# Mutating a minibinder against a Bacteroidales HEAT repeat protein

The target is a HEAT repeat domain-containing protein from Bacteroidales, possibly just one domain of it: MDNKINEIEKINLQNDEDLVLLENYISTLPLNKELLIALFNLLERYPNFNFGEPGRVIHLMERYENNIYAPLLFDSLKRKPTKYTLWMLNRYLNSIPEEEQKEGIDLLKEIVAKDSNPEIVDEAIFFLQDYL

The starting design is a 92-residue minibinder: MSEEEKEELKKFVKEHSEKIMKFMKEYLEKNGFPPEVLEEFKKKLEEAVKSITPEDSIEDAKYKLKHAMFEFGKKYVPPEKMRELRKKIFGQ

The two are predicted to dock like this:
Amino acid sequence: MDNKINEIEKINLQNDEDLVLLENYISTLPLNKELLIALFNLLERYPNFNFGEPGRVIHLMERYENNIYAPLLFDSLKRKPTKYTLWMLNRYLNSIPEEEQKEGIDLLKEIVAKDSNPEIVDEAIFFLQDYL
Amino acid sequence: MSEEEKEELKKFVKEHSEKIMKFMKEYLEKNGFPPEVLEEFKKKLEEAVKSITPEDSIEDAKYKLKHAMFEFGKKYVPPEKMRELRKKIFGQ
Repeated sequence: MDNKINEIEKINLQNDEDLVLLENYISTLPLNKELLIALFNLLERYPNFNFGEPGRVIHLMERYENNIYAPLLFDSLKRKPTKYTLWMLNRYLNSIPEEEQKEGIDLLKEIVAKDSNPEIVDEAIFFLQDYL
Repeated sequence: MSEEEKEELKKFVKEHSEKIMKFMKEYLEKNGFPPEVLEEFKKKLEEAVKSITPEDSIEDAKYKLKHAMFEFGKKYVPPEKMRELRKKIFGQ
């Protein structure tokens, strides 16, 4: 089991065929927390790779219960926001009551204020507009 | 996804893409942009619509349409006007 998750940490994504192989491989794995951690690390390693719209990897990650998914998503965004994890944050916020959204909205504001990558700042601004 | 959900998605995309085109065209013409800019937007919007698959949720479709508006609008539409347009089109 740990060997199979370690293969995710070693994967080199260069093209759509690599993505299909990854998608098929992870579909055979149990949905444990270690897999989700490895997939967030993967998104952070490949911030510009096209995983889809949003694609099978993101959909698999969103199958986890929110008490596991949300803390890891927030941790990933605090480490290194990406276009996909920002989109995943917005999808998460849309799925919870408005009174529970404050922490996520504050994280978006923090990213806008502090992130040095203008593409990430622009994307965070884009999502934040629905909550201002 | 059920056939009812797919039909709702098609209706959502049609209605909202038409609203987006209407309001963006009004903005561009009112502000004197040449026809080439409207054509650029039309192509951008058509690409976004084509990227919406039958498996997409309403929220996925909404994201793809809003994102196309935002990427185009960074060059031509002030942020406050873009926010106004998004509220008129999507209610948010």

The site is mostly helical. The target's aromatic W87, F126 and F127 form a patch bordered by the acidic D122, E123 and D130, the basic K83 and R91, and a loop carrying E53. The binder initially lays its third helix across this patch, with R86 reaching in from its fourth.

All structures and outcomes here are computed rather than measured, with each effect coming from a comparison of how predicted interfaces score. Mutations are always in the binder, and each mutant is judged against the parent sequence, meaning the best design up to that point.

## Helices 3 and 4 around the aromatic patch

The first mutant is F70L+R86W. Binder F70 rests against target D122 and F126, while R86 hydrogen-bonds to target Q129 and forms a salt bridge with D130. The result is a large predicted loss, and the binder can no longer be placed with confidence. Removing the ring at 70 or the charge at 86 could be responsible, but this pair cannot separate the two.

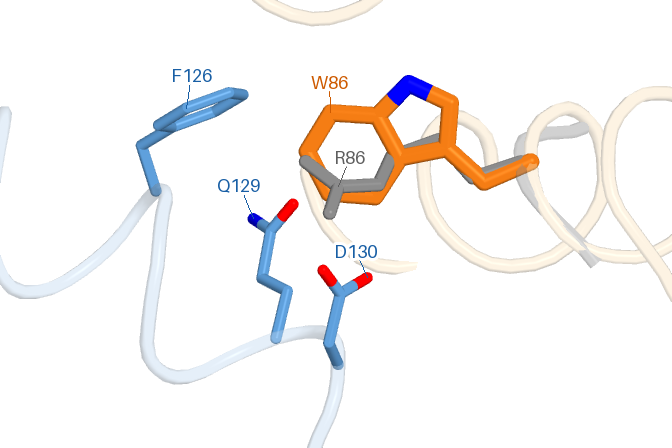
R86W near target F126, Q129 and D130, with the mutant laid onto the parent's pose, the old side chain in gray, the new one in orange and target residues in blue. These views use one predicted model apiece and draw its polar contacts as dashes; some don't hold up in repeat predictions, and the text doesn't count them.

D60G+K74R changes two salt-bridging residues of helix 3: D60 pairs with target R91, and K74 with target D122. The predicted effect is about neutral, so the parent sequence stays. R74 keeps the bridge to D122. G60 only grazes target E53 and W87, but binder E59 takes over the pairing with R91, which may be why the aspartate is not missed.

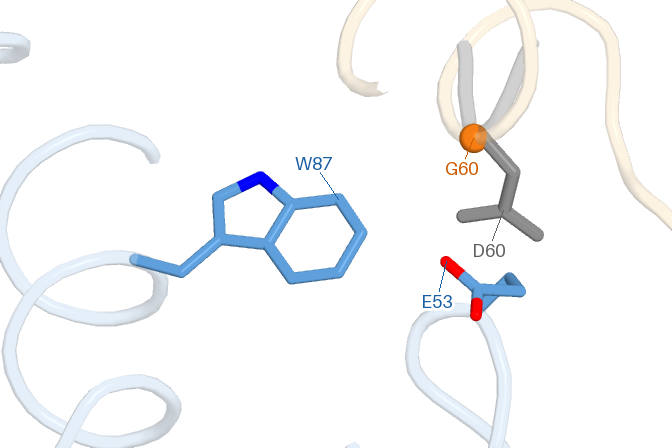
D60G beside target E53 and W87, with the old binder laid onto the new pose.

H67Y replaces a histidine in the middle of helix 3 that hydrogen-bonds to target E123 and leans on F126. This gives a predicted loss. There is no reliable pose to inspect, but the longer tyrosine plausibly cannot make the same hydrogen bond from the same backbone position.

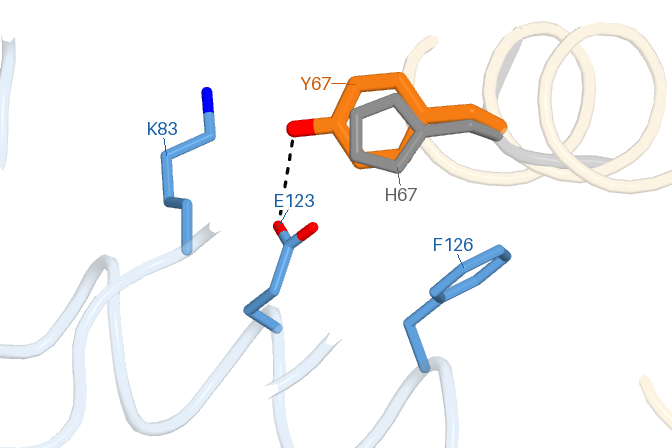
H67Y with target K83, E123 and F126.

One helical turn away, Y63V swaps a ring that lies against target W87, F126 and F127 for a small branched side chain. The predicted effect is positive, and Y63V enters the parent sequence. V63 retains only the contact with F126, while binder S51 now meets target E53 and binder K64 meets W87. A smaller residue probably lets the neighboring parts of the binder settle against the target. A side chain with many contacts can still be a poor fit for the interface as a whole.

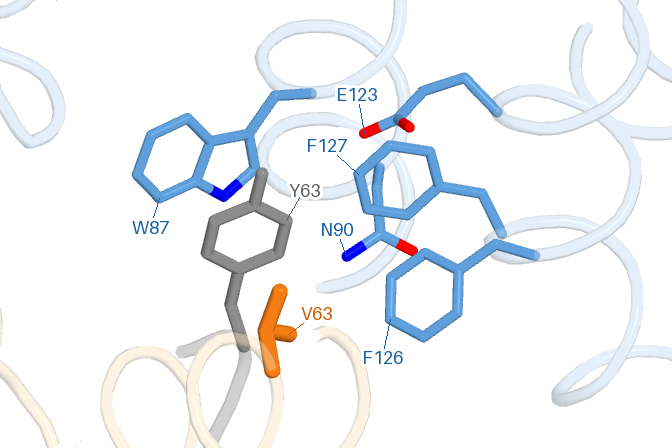
Y63V among target W87, N90, E123, F126 and F127.

V63Y+F70Y puts tyrosine at both positions. In the parent sequence, V63 touches target F126, and F70 lies against target D122, I125, F126 and Q129. The pair comes out as a predicted loss. Y63 regains its aromatic contacts and Y70 hydrogen-bonds to D122, but binder S51 parts from target E53, consistent with bulk at 63 holding that part of the binder away.

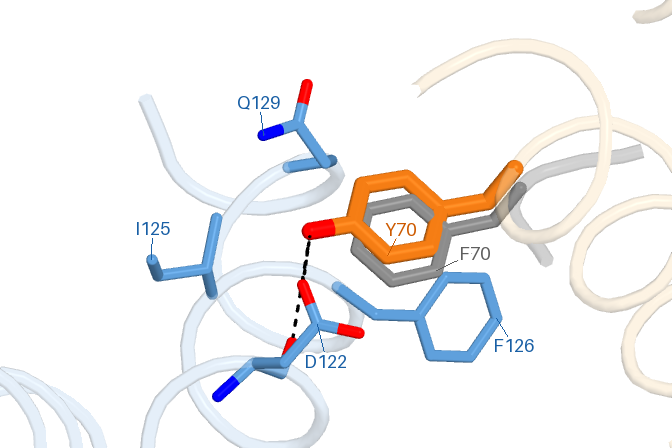
F70Y, from V63Y+F70Y, with target D122, I125, F126 and Q129.

H67Y comes up again, now alongside V63, where the histidine hydrogen-bonds to target E123 and sits against both E123 and F126. Here the predicted effect is strongly negative, with no dependable docking. Whatever room valine creates at 63 apparently does not help accommodate tyrosine at 67.

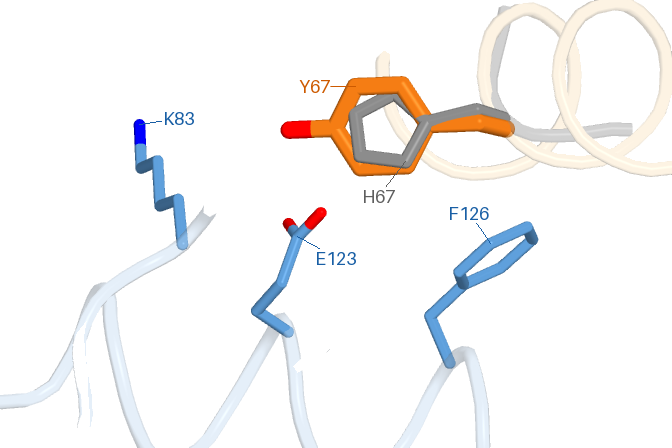
H67Y laid onto the parent's pose, near target K83, E123 and F126.

F70Y alone adds a hydroxyl to the ring lying against target D122, I125, F126 and Q129. The prediction is essentially unchanged, and F70 stays. Y70 keeps most of the packing and hydrogen-bonds to D122, perhaps offset by binder E71 approaching that same acid and binder R86 losing its hydrogen bond to target Q129. This points to V63Y as the cause of the earlier double mutant's loss.

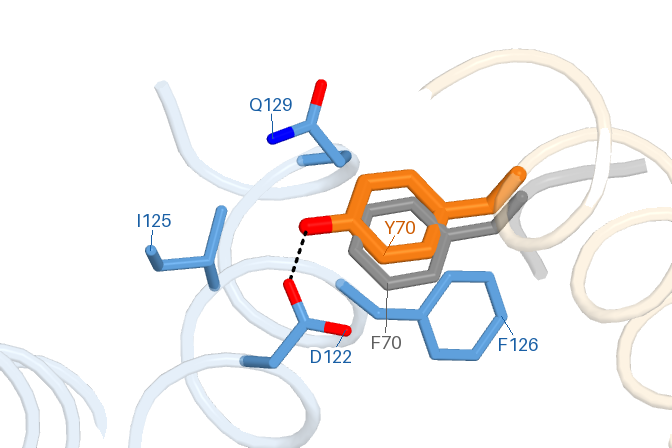
F70Y alone, with target D122, I125, F126 and Q129.

D60E+H67Y lengthens the acid paired with target R91 and replaces the histidine that contacts target E123 and F126. A large predicted loss follows, without a trustworthy pose. H67Y alone does as much to this parent sequence, so little can be learned about D60E.

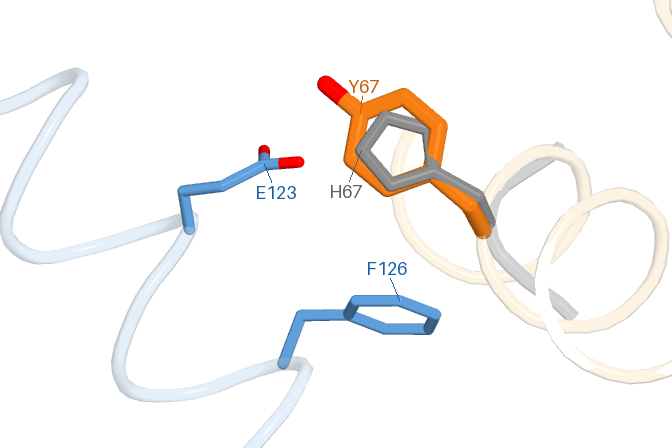
H67Y, from D60E+H67Y, laid onto the parent's pose beside target E123 and F126.

F70K+Q92Y combines a change to the ring against target D122, I125, F126 and Q129 with one at the binder's last residue, which only brushes target D130. The predicted effect is strongly negative, and the binder's placement becomes uncertain. Lysine might suit the nearby acid, but it lacks a flat face to set against F126. That is a plausible cause, although Q92Y cannot be excluded.

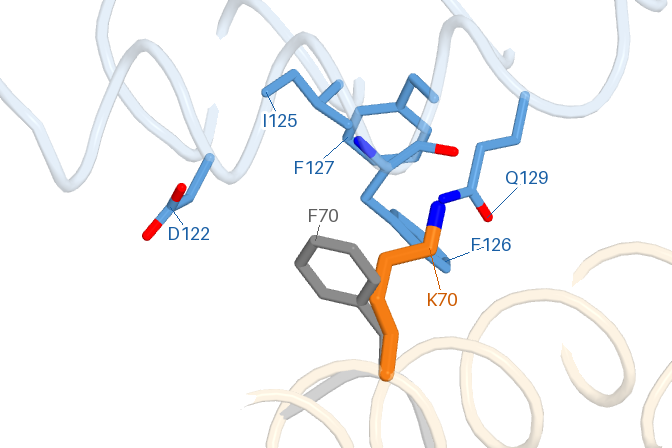
F70K laid onto the parent's pose, with target D122, I125, F126, F127 and Q129.

On helix 4, R86L removes the arginine that hydrogen-bonds to target Q129 and pairs with D130. It produces a large predicted loss. The binder adopts a different pose, with L86 against target P118. In this parent sequence, the arginine's polar contacts seem to help fix the binder's orientation.

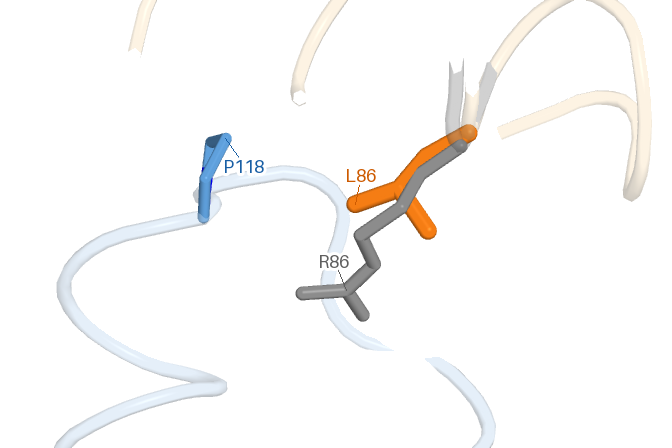
R86L and target P118, with the old binder laid onto the new pose.

## The E53 loop and the neighboring helical face

K64I changes a helix 3 lysine that hydrogen-bonds to the backbone of target E53 and lies along E53 and W87. This is a predicted gain, and K64I is carried forward. I64 itself hardly touches either residue, but the pose shifts. Binder K44 now pairs with target E53, binder D56 replaces D60 as the partner of target R91, and binder E59 meets target N94. Meanwhile V63 loses its packing against target F126, and H67 against E123. The benefit probably comes from this rearrangement more than from any contact the isoleucine makes.

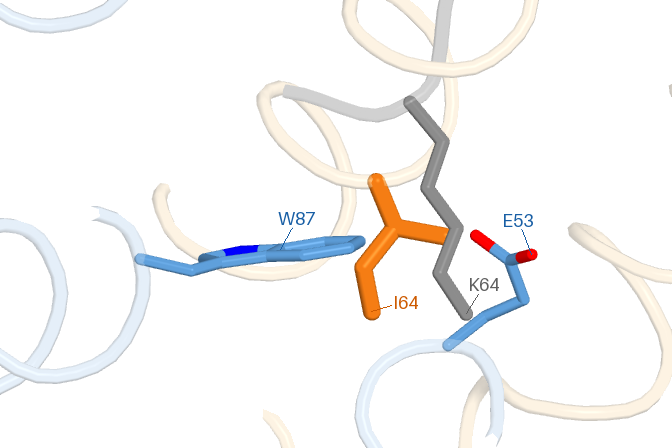
K64I with target E53 and W87.

Next is E47S+R86L. E47, on helix 2, has no steady contact with the target, and in the shifted pose R86 only skims target Q129. The predicted effect is positive, so both mutations join the parent sequence. S47 barely reaches target E53 and L86 has no lasting contact, but the backbone of binder A48 gains a hydrogen bond to E53, and V63 settles against target W87.

Removing an acid near E53 may let helix 2 approach, although neither mutation is isolated here. R86L is probably tolerated now because the arginine has already lost its polar contacts. The effect of a mutation depends on the pose in which it is made.

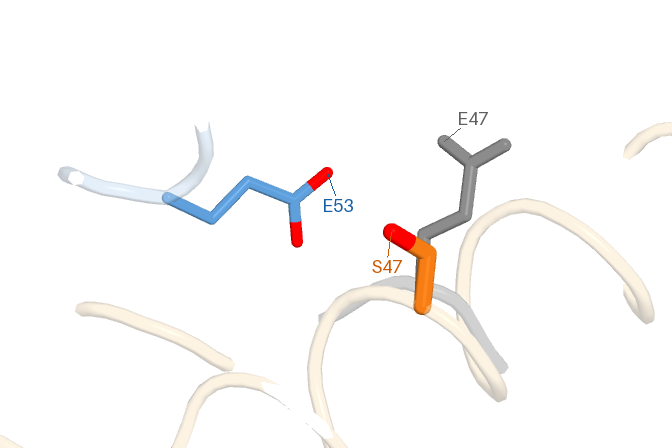
E47S beside target E53.

D60W puts the largest side chain at a position that now makes only glancing contact with target R91 and N94. The outcome is a large predicted loss, with no convincing pose. Since glycine is tolerated here in an earlier double mutant, crowding by tryptophan seems a likelier cause than the missing acid.

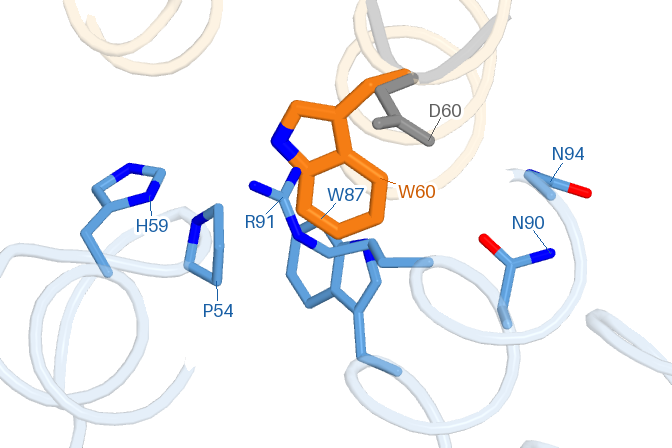
D60W laid onto the parent's pose, among target P54, H59, W87, N90, R91 and N94.

H67E alters a histidine now surrounded by target K83, W87, F126 and F127, and still hydrogen-bonded to E123. Its predicted effect is strongly negative, and no reliable complex emerges. Glutamate would give up the ring packing and place a negative charge beside E123. Together with the tyrosine results, this suggests that the pocket favors histidine's combination of a compact ring and hydrogen bonding.

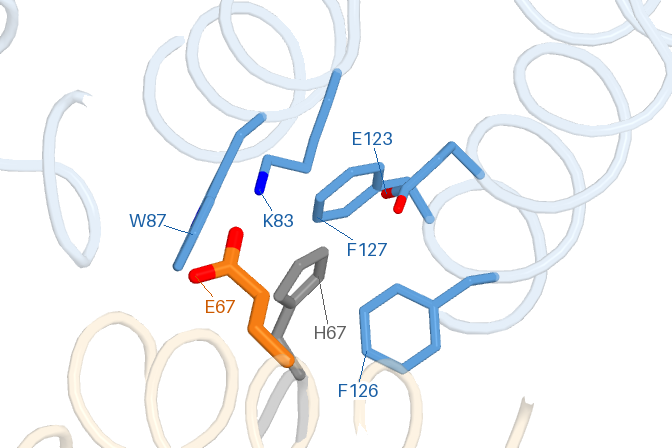
H67E laid onto the parent's pose, with target K83, W87, E123, F126 and F127.

## Helix 2 opposite E53

K44H shortens the binder residue that forms a salt bridge with target E53. The mutant shows a predicted loss. H44 scarcely reaches E53, and the backbone hydrogen bond from binder A48 disappears too. Histidine is mostly uncharged at neutral pH, so it probably cannot hold the glutamate in place as the long, positive lysine does.

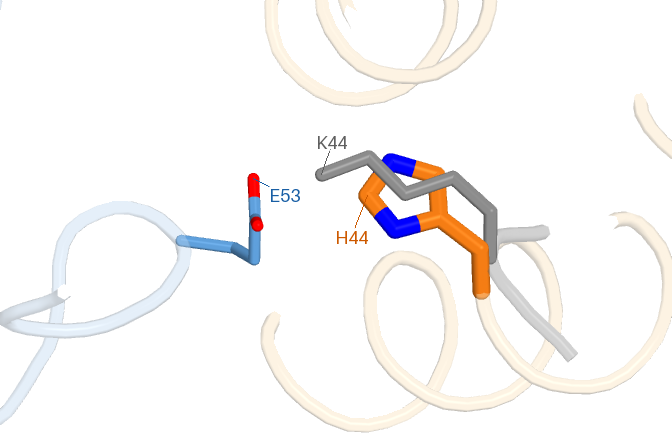
K44H opposite target E53.

A48E adds an acidic side chain to the binder residue whose backbone hydrogen-bonds to target E53. The predicted loss is large, and the pose is left unresolved. Although the original contact uses the backbone, a close approach likely needs a small side chain, and glutamate brings both bulk and a charge that repels E53.

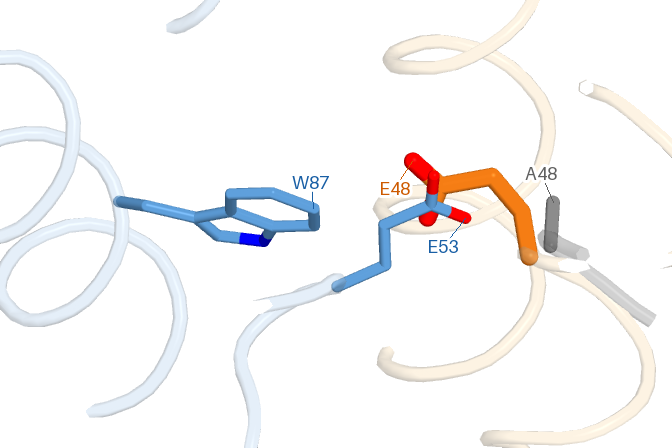
A48E laid onto the parent's pose, near target E53 and W87.

## The edge by R91 and N94

E59G removes a helix 3 side chain that rests on target N94 and sits near the like-charged D130. The predicted effect is strongly negative. G59 keeps only faint contact with N94, a change that hardly explains so large an effect. Glycine may also loosen the start of the helix, outweighing any relief from charge repulsion.

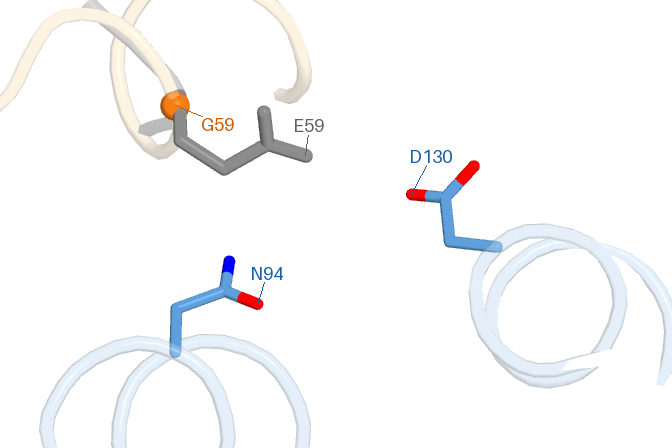
E59G with target N94 and D130.

D56A takes the acid from the binder loop before helix 3, where it pairs with target R91. This brings a large predicted loss. A56 has no steady contact, and the pose shifts so that binder D60 pairs with R91 again. Binder K44 and A48 both lose target E53, and E59 leaves N94. The D56 salt bridge therefore appears to hold the alignment on which those other contacts depend.

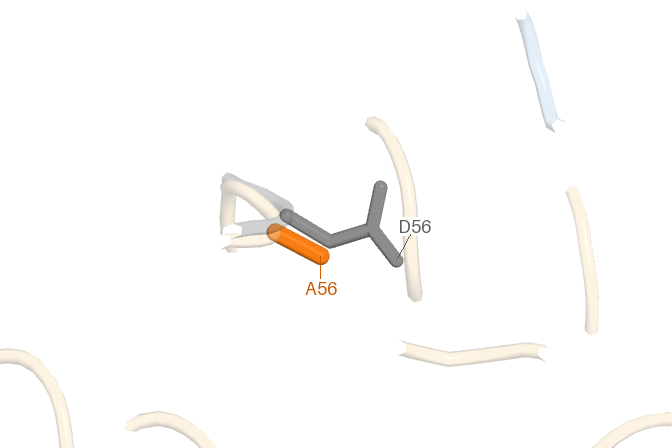
D56A, with the old binder laid onto the new pose.

## The whole interface

The best design overall is E47S+Y63V+K64I+R86L, a large predicted gain over the start with a confidently modelled interface: MSEEEKEELKKFVKEHSEKIMKFMKEYLEKNGFPPEVLEEFKKKLESAVKSITPEDSIEDAKVILKHAMFEFGKKYVPPEKMRELLKKIFGQ

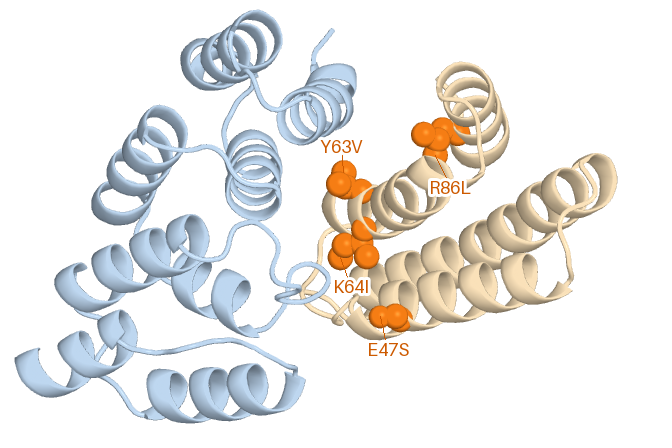
The final complex, with the target in pale blue, the binder in pale orange and the side chains that differ from the start as orange spheres.

At the center, the predictions favor a helix that fits closely over the target's aromatic patch. That means a small hydrophobic residue at binder position 63, with valine against target W87, N90 and F127, and histidine at 67 to sit among the rings and hydrogen-bond to target E123. Position 70 appears to want an aromatic ring against target F126, with phenylalanine and tyrosine about equal.

Around the edge, they favor complementary charges: binder K44 for target E53, and binder D56 for target R91. A small A48 beside the target's E53 loop and the E59 side chain against target N94 are also preferred. The final model additionally pairs binder K66, E71 and K74 with target D130, K83 and E123, respectively, though none is tested by a single mutation. Isoleucine is favored over lysine at 64, apparently through its effect on the pose, and arginine at 86 seems to matter only while it reaches target Q129 and D130.

The predictions argue against bulky rings at binder positions 60 and 63, tyrosine or glutamate at 67, glutamate at 48, glycine at 59, and removing the charges at 44 and 56.